A nanobody against a Rhodospirillales nucleotidyl transferase domain

The starting design was a nanobody (VHH) of 122 residues, modelled against a polymerase nucleotidyl transferase domain-containing protein from Rhodospirillales. It met the target mainly through its CDR3 loop, with help from CDR1 and the framework.

Target sequence, possibly a single domain of the protein: MNHGLTPSHITIIADVLAPFALQIERVGLFGSRATGTQKPGSDIDLVLYGPLTEAMVDRLWTRFTESLLPVSVDVVAYALIQWPALQRHIDSTMLPLLSQQDLIRLGQKAA

Starting nanobody sequence: QVQLVESGGGLVQAGGSLRLSCAASGLNFRRYAMGWFRQAPGKEREFVAAINHRGTTEYADSVKGRFTISRDNSKNTQYLQMNSLKPEDTAVYYCAATRRRDINDLNSYAYWGQGTQVTVSS

Residues are numbered sequentially along each chain, not by an antibody scheme. All structures here were computed, and every change in binding reflects how a prediction model rated the interface, not a measurement.

On one side of the site, the nanobody's Arg31 and Arg99 formed salt bridges with a target helix, both with Asp58 and Arg99 also with Glu54. The binder's Tyr32 and Tyr111 hydrogen-bonded to that same glutamate. Nearby, its Arg100 paired with the target's Asp45 and Asp74, and its Arg101 reached Asp43 and Ser72. On the other side lay the target loop running from Ile81 to Trp83. The backbone of the binder's Ala110 hydrogen-bonded to that of Gln82 in this loop, while binder residues Arg45, Leu106 and Trp112 gathered around Trp83.

Each candidate was made from the best design so far, called the baseline, and compared with it.

1. The first candidate carried T57A in CDR2, and predicted binding was essentially unchanged. Neither the threonine nor the smaller alanine held a steady contact with the target, so trimming this side chain had little to disturb. The starting design remained the baseline.

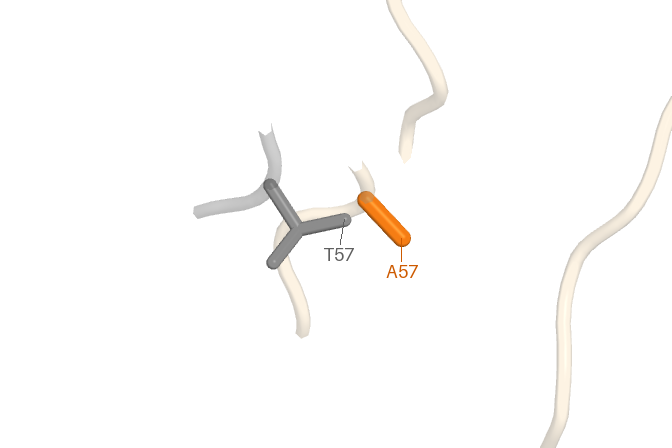
T57A, with no target residue near enough to draw; in the close-ups the old side chain is gray, the new one orange and target residues blue. Throughout, dashed lines are the polar contacts of just the one model drawn; the text goes by what most predictions agree on, which may be fewer bonds.

2. With Y32F in CDR1, the candidate ranked higher. The tyrosine had hydrogen-bonded to the target's Glu54, and phenylalanine, lacking the hydroxyl, rested against that residue instead. Elsewhere, the binder's Asn107 gained a hydrogen bond to the target's Trp83. Glu54 had other polar partners in the binder's Arg99 and Tyr111, which may be why a plain ring served well here. Phe32 was carried forward in the new baseline.

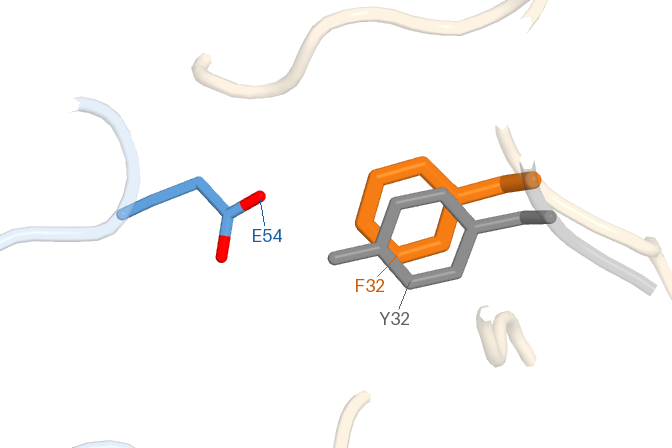
Y32F beside the target's Glu54.

3. A110V, in CDR3, improved predicted binding. Alanine had touched the target's Ile81, and valine kept that contact while reaching Val76 as well. The backbone hydrogen bond to Gln82 survived. The binder's Trp112 now also leaned on Gln82, although its Val2 lost a backbone hydrogen bond there. The likely explanation is that the branched side chain filled a hydrophobic space that alanine had left partly empty. Val110 joined the baseline.

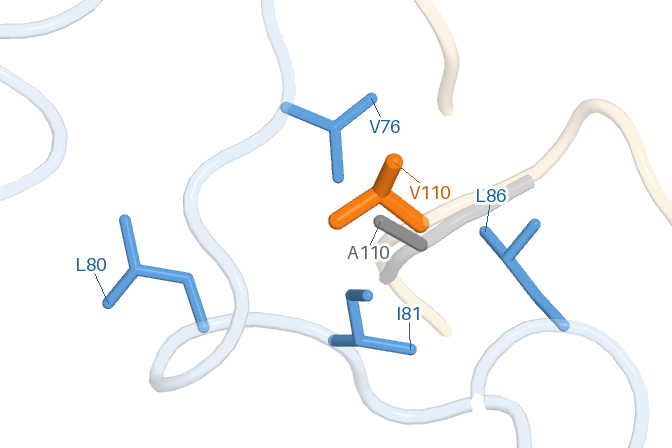
A110V among the target's Val76, Leu80, Ile81 and Leu86.

4. Next came Y111F in CDR3, and predicted affinity was far lower. Tyr111 had hydrogen-bonded to the target's Glu54 and lain against Glu54, Leu80 and Gln82. Phenylalanine held no steady contact, the nanobody shifted its pose, and its Arg31 lost a hydrogen bond to the backbone of the target's Asp58. The same chemical change had helped at position 32, but this hydroxyl apparently helped fix the ring, and the whole binder, in place. Two tyrosines bonded to one glutamate need not be equally important. The baseline kept Tyr111.

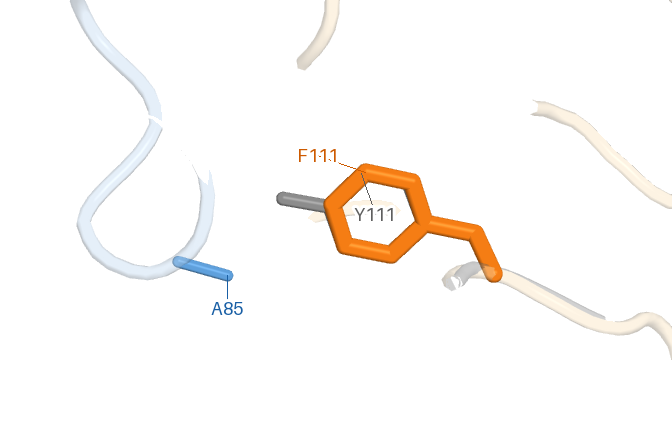
Y111F, with the old binder laid onto the new pose and the target's Ala85 drawn.

5. The CDR3 mutation L106F ranked lower than the baseline. Phenylalanine sat against the target's Trp83, just as leucine had, and the changes appeared elsewhere. The binder's Arg101 lost its hydrogen bond to Ser72, Asn107 lost its bond to Trp83, and Trp112 no longer leaned on Gln82, while Val2 regained its backbone bond to Gln82. The bulkier ring may have nudged the loop out of position without finding a new partner. It was not kept.

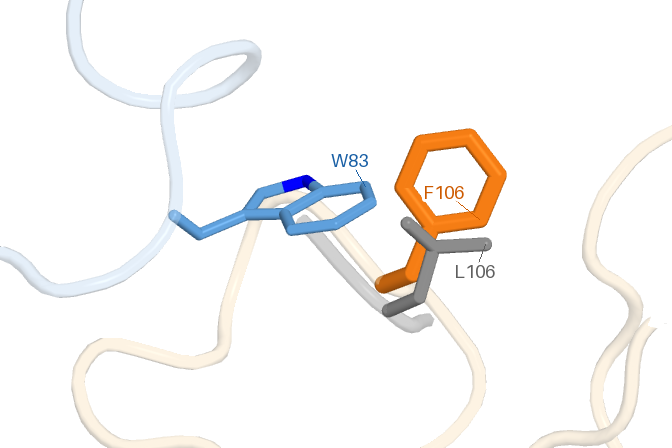
L106F next to the target's Trp83.

6. Y109R, also in CDR3, sharply reduced predicted binding. Tyr109 had only grazed the target's Trp83 and Leu86, yet with arginine there the model could not place the nanobody with confidence. Such light contacts do not explain so large a loss. The ring may have supported the shape of CDR3, or the new charge may have been poorly accommodated. The baseline stayed as it was.

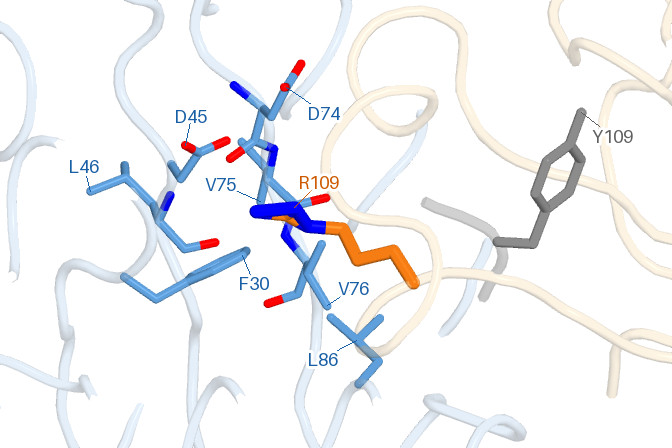
Y109R laid onto the earlier design's pose, with the target's Phe30, Asp45, Leu46, Asp74, Val75, Val76 and Leu86.

7. The candidate with Y111S ranked far lower. Serine has a hydroxyl, but on a very short side chain, and it merely brushed the target's Gln82, giving up the tyrosine's contacts with Glu54 and Leu80. The binder's Leu27 and Phe32 also came away from Glu54, and Trp112 stopped leaning on Gln82, though Val2 recovered its backbone bond. Taken with Y111F, this suggested that the position needed both the ring and the hydroxyl at its tip. Serine was discarded.

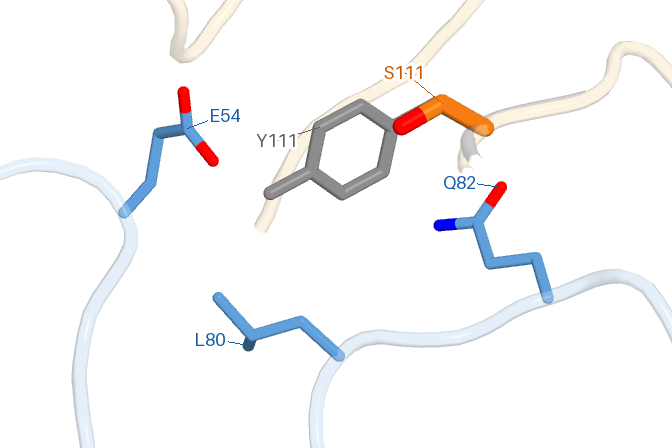
Y111S with the target's Glu54, Leu80 and Gln82.

8. This candidate combined R101K, L106P and N107L in CDR3, and its predicted affinity was higher. Lys101 kept the hydrogen bond to the target's Ser72, by then the arginine's only steady contact, and Pro106 took over the leucine's place against Trp83. The clearest change was at position 107, where asparagine's hydrogen bond to Trp83 gave way to a leucine nestled among Trp83, Ala85, Leu86 and His89. The binder's Arg100 also gained contact with Trp61, and Val2 regained its backbone bond to Gln82. Covering that largely nonpolar patch plausibly helped, and proline may have stiffened the loop, but the credit could not be divided from this candidate alone. All three mutations entered the baseline.

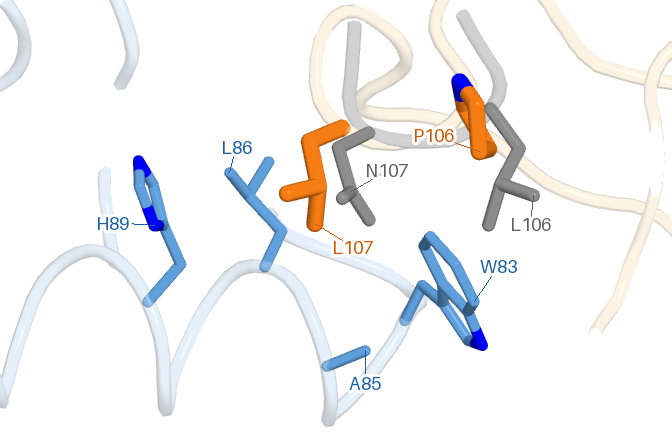
N107L and L106P with the target's Trp83, Ala85, Leu86 and His89.

9. L27N and R31T in CDR1 came together with Y109V in CDR3, and predicted binding was greatly reduced. No reliable pose emerged. In the baseline, Leu27 had rested on the target's Glu54, Arg31 had gripped Asp58 and hydrogen-bonded to Thr62, and Tyr109 had just brushed Leu86. Threonine has neither the length nor the charge to replace that arginine, but changing position 109 alone had already been enough to lose the pose once, so no single mutation could be blamed. None was retained.

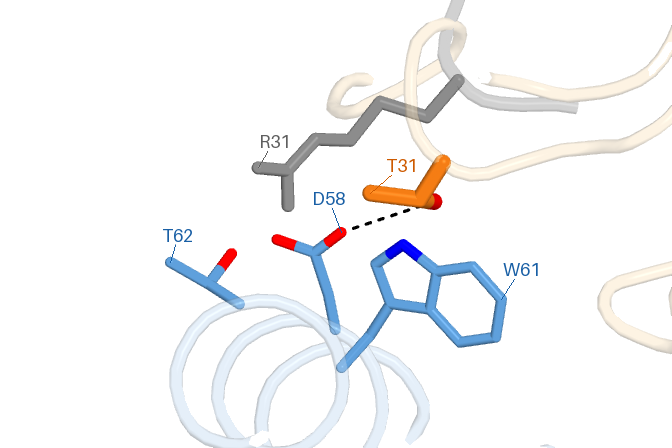
R31T with the target's Asp58, Trp61 and Thr62.

10. V110T in CDR3 ranked about level with the baseline. Threonine has nearly the shape of valine, with a hydroxyl in place of one methyl. It kept the contact with the target's Ile81 and the backbone bond to Gln82 but no longer reached Val76, and the binder's Leu27 slipped off Glu54. Since alanine had done less well, a small branched shape may have mattered more than the Val76 contact itself. Val110 stayed.

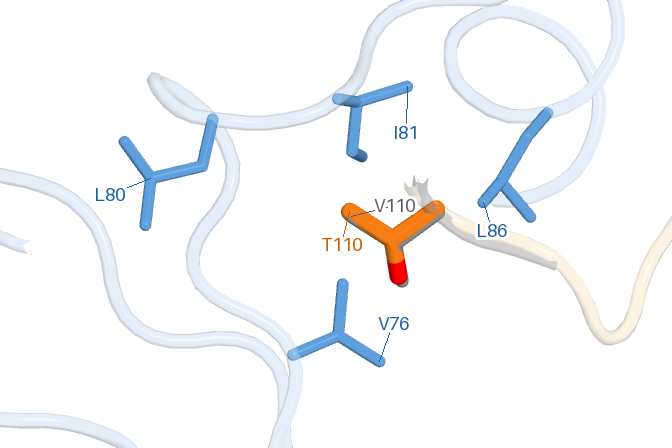
V110T among the target's Val76, Leu80, Ile81 and Leu86.

11. Predicted affinity was lower with L107V in CDR3. Leucine had spanned the target's Trp83, Ala85, Leu86 and His89, whereas the shorter valine reached only His89. The binder's Arg100 also lost its contact with Trp61. This candidate tested position 107 on its own, and it suggested that being hydrophobic was not enough: the side chain also needed the length to cover the patch. The baseline retained leucine.

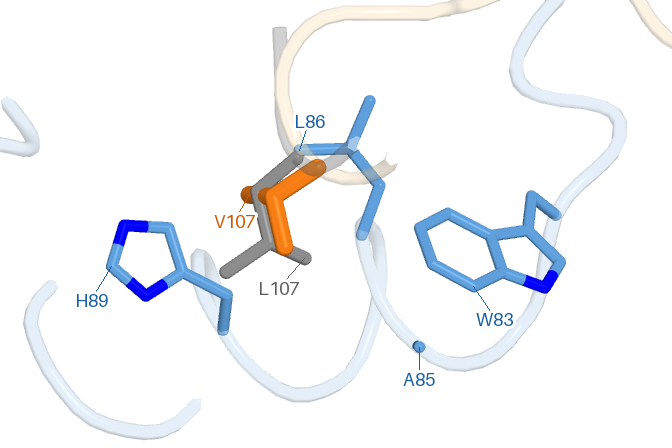
L107V with the target's Trp83, Ala85, Leu86 and His89.

12. A candidate bearing R99M, Y109L and Y111L, all in CDR3, ranked far lower. The model found no convincing placement for it. Arg99 had formed salt bridges with the target's Glu54 and Asp58 and lain against Trp61; methionine is long but uncharged. Leucine could not supply Tyr111's hydrogen bond to Glu54, and the lightly contacting Tyr109 was gone too. Both tyrosine positions had already proved sensitive, so the cost of losing the charge at 99 remained unknown. The baseline was unchanged.

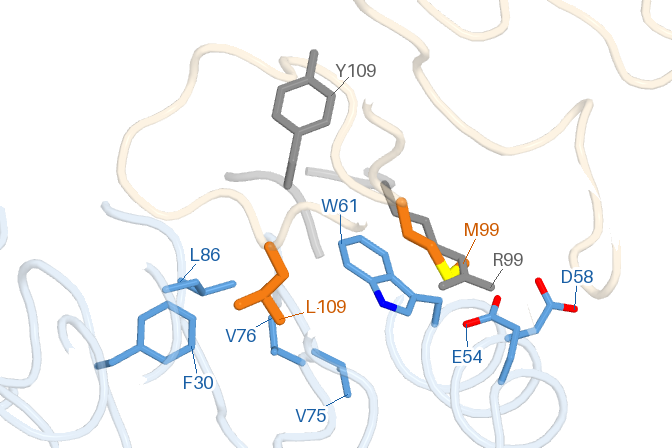
R99M and Y109L laid onto the earlier design's pose, with the target's Phe30, Glu54, Asp58, Trp61, Val75, Val76 and Leu86.

13. With R31S in CDR1 and V110K and Y111V in CDR3, predicted binding dropped steeply. Again the pose was too uncertain to yield contacts. The mutations removed Arg31's partnership with the target's Asp58 and Thr62, put a long charged side chain where valine had fitted against Val76 and Ile81, and took away the tyrosine that linked Glu54 to Leu80 and Gln82. Any of these could have contributed, and none was carried forward.

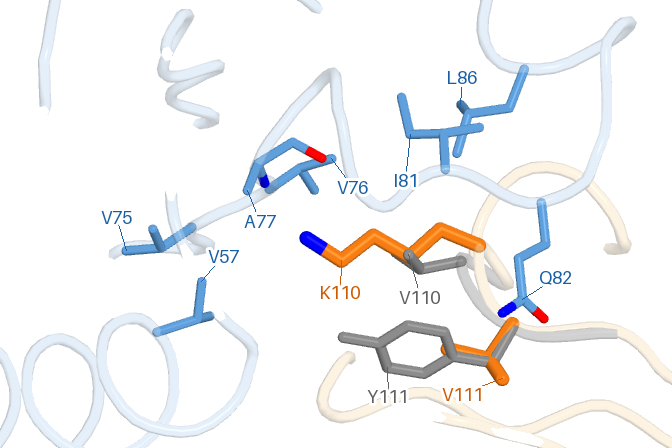
V110K and Y111V laid onto the earlier design's pose, with the target's Val57, Val75, Val76, Ala77, Ile81, Gln82 and Leu86.

14. R99K in CDR3 left predicted affinity much the same. Lysine preserved the salt bridges to the target's Glu54 and Asp58 and still lay against Trp61. It fitted less closely against Asp58, and the binder's Leu27 lost touch with Glu54, at no evident cost. A long, positively charged side chain of either kind seemed to suit this acidic helix. The baseline kept arginine.

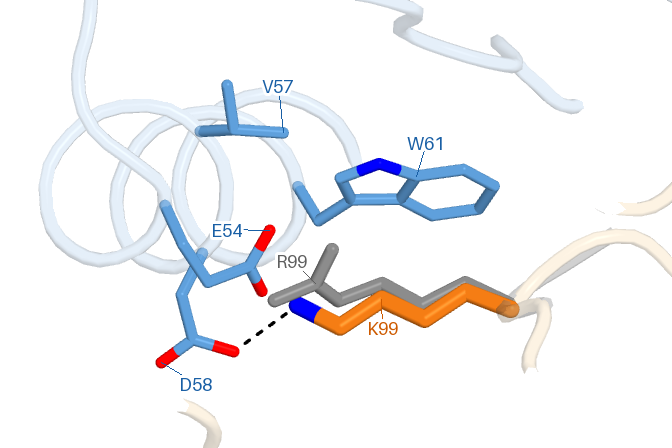
R99K with the target's Glu54, Val57, Asp58 and Trp61.

15. The candidate carrying N104P in CDR3 ranked neither clearly higher nor lower. Neither residue engaged the target in any steady way. Proline restricts the backbone, but this part of the loop apparently accepted it without benefit or harm. Asn104 remained in the baseline.

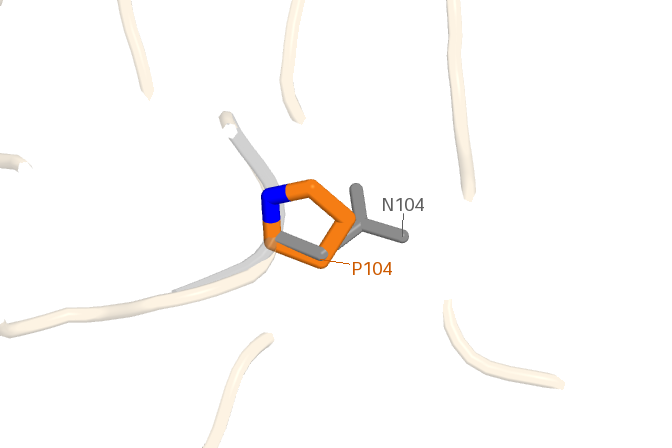
N104P, with no target residue close enough to be drawn.

16. Y111Q in CDR3 reduced predicted binding. Glutamine hydrogen-bonded to the target's Gln82 and lay against it, but gave up the tyrosine's contacts with Glu54 and Leu80. The loss was milder than with phenylalanine or serine, perhaps because some hold on the target loop survived. Still, glutamine did not tie that loop to the helix as tyrosine had, and it was not adopted.

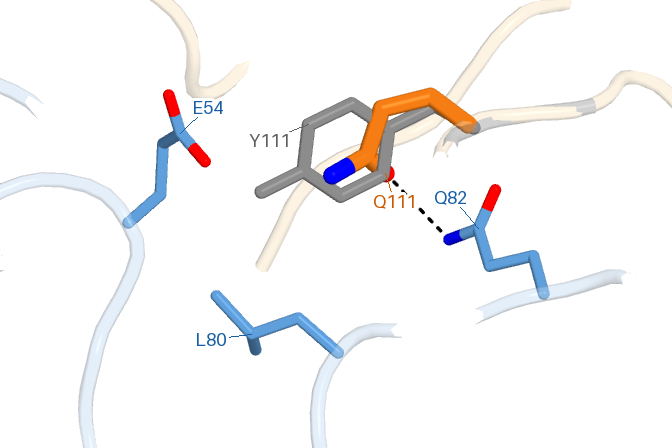
Y111Q with the target's Glu54, Leu80 and Gln82.

17. F32H in CDR1, together with K101A and Y111A in CDR3, ranked lower. His32 only skimmed the target's Glu54, where phenylalanine had sat firmly. Ala101 lost the hydrogen bond to Ser72, and Ala111 kept just a faint touch on Gln82. The binder's Asn28 gained a hydrogen bond to Asp58. That may have softened the loss, but the contacts do not really explain why this candidate suffered less than Y111S alone, and the three effects could not be separated. The baseline stood.

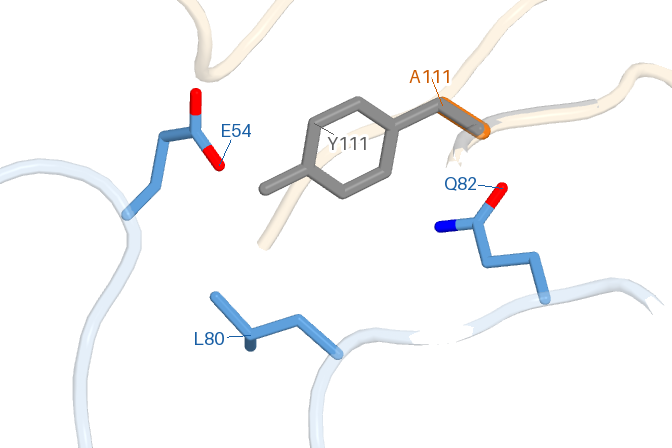
Y111A with the target's Glu54, Leu80 and Gln82.

The best design overall was candidate 8, which carried Y32F, R101K, L106P, N107L and A110V. It ranked far higher than the starting design, and its interface was predicted with confidence.

Final nanobody sequence: QVQLVESGGGLVQAGGSLRLSCAASGLNFRRFAMGWFRQAPGKEREFVAAINHRGTTEYADSVKGRFTISRDNSKNTQYLQMNSLKPEDTAVYYCAATRRKDINDPLSYVYWGQGTQVTVSS

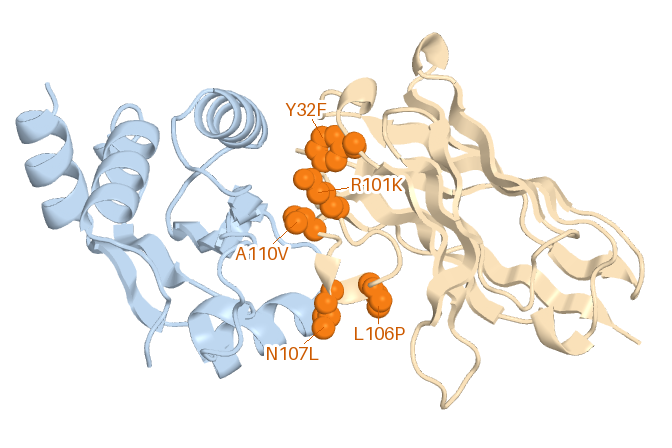
The whole final complex, with the target in pale blue, the binder in pale orange and the side chains that differ from the start as orange spheres.

For this target, the predictions favored a binder that brought positive charge to the acidic residues and closely fitted nonpolar side chains to the surface around Ile81 and Trp83. On the charged side, the binder's Arg31 faced Asp58, arginine or lysine at 99 bridged Glu54 and Asp58, and Arg100 paired with Asp45 and Asp74, although the need for each charge was never tested alone. On the nonpolar side, the predictions favored a small branched residue at 110, with its backbone bonded to the target's Gln82, and leucine at 107 to reach from Trp83 to His89. Proline at 106 and the framework's Arg45 and Trp112 completed the cover of Trp83. Between the two sides, the binder's Tyr111 linked Glu54 to Leu80 and Gln82, while position 32 did better with phenylalanine than tyrosine.

The changes to avoid, by these predictions, were replacing Tyr111, shortening Leu107 and putting a bulky ring at 106. Tyr109 was also best left alone, since every candidate that changed it lost a dependable pose, despite how lightly it touched the target.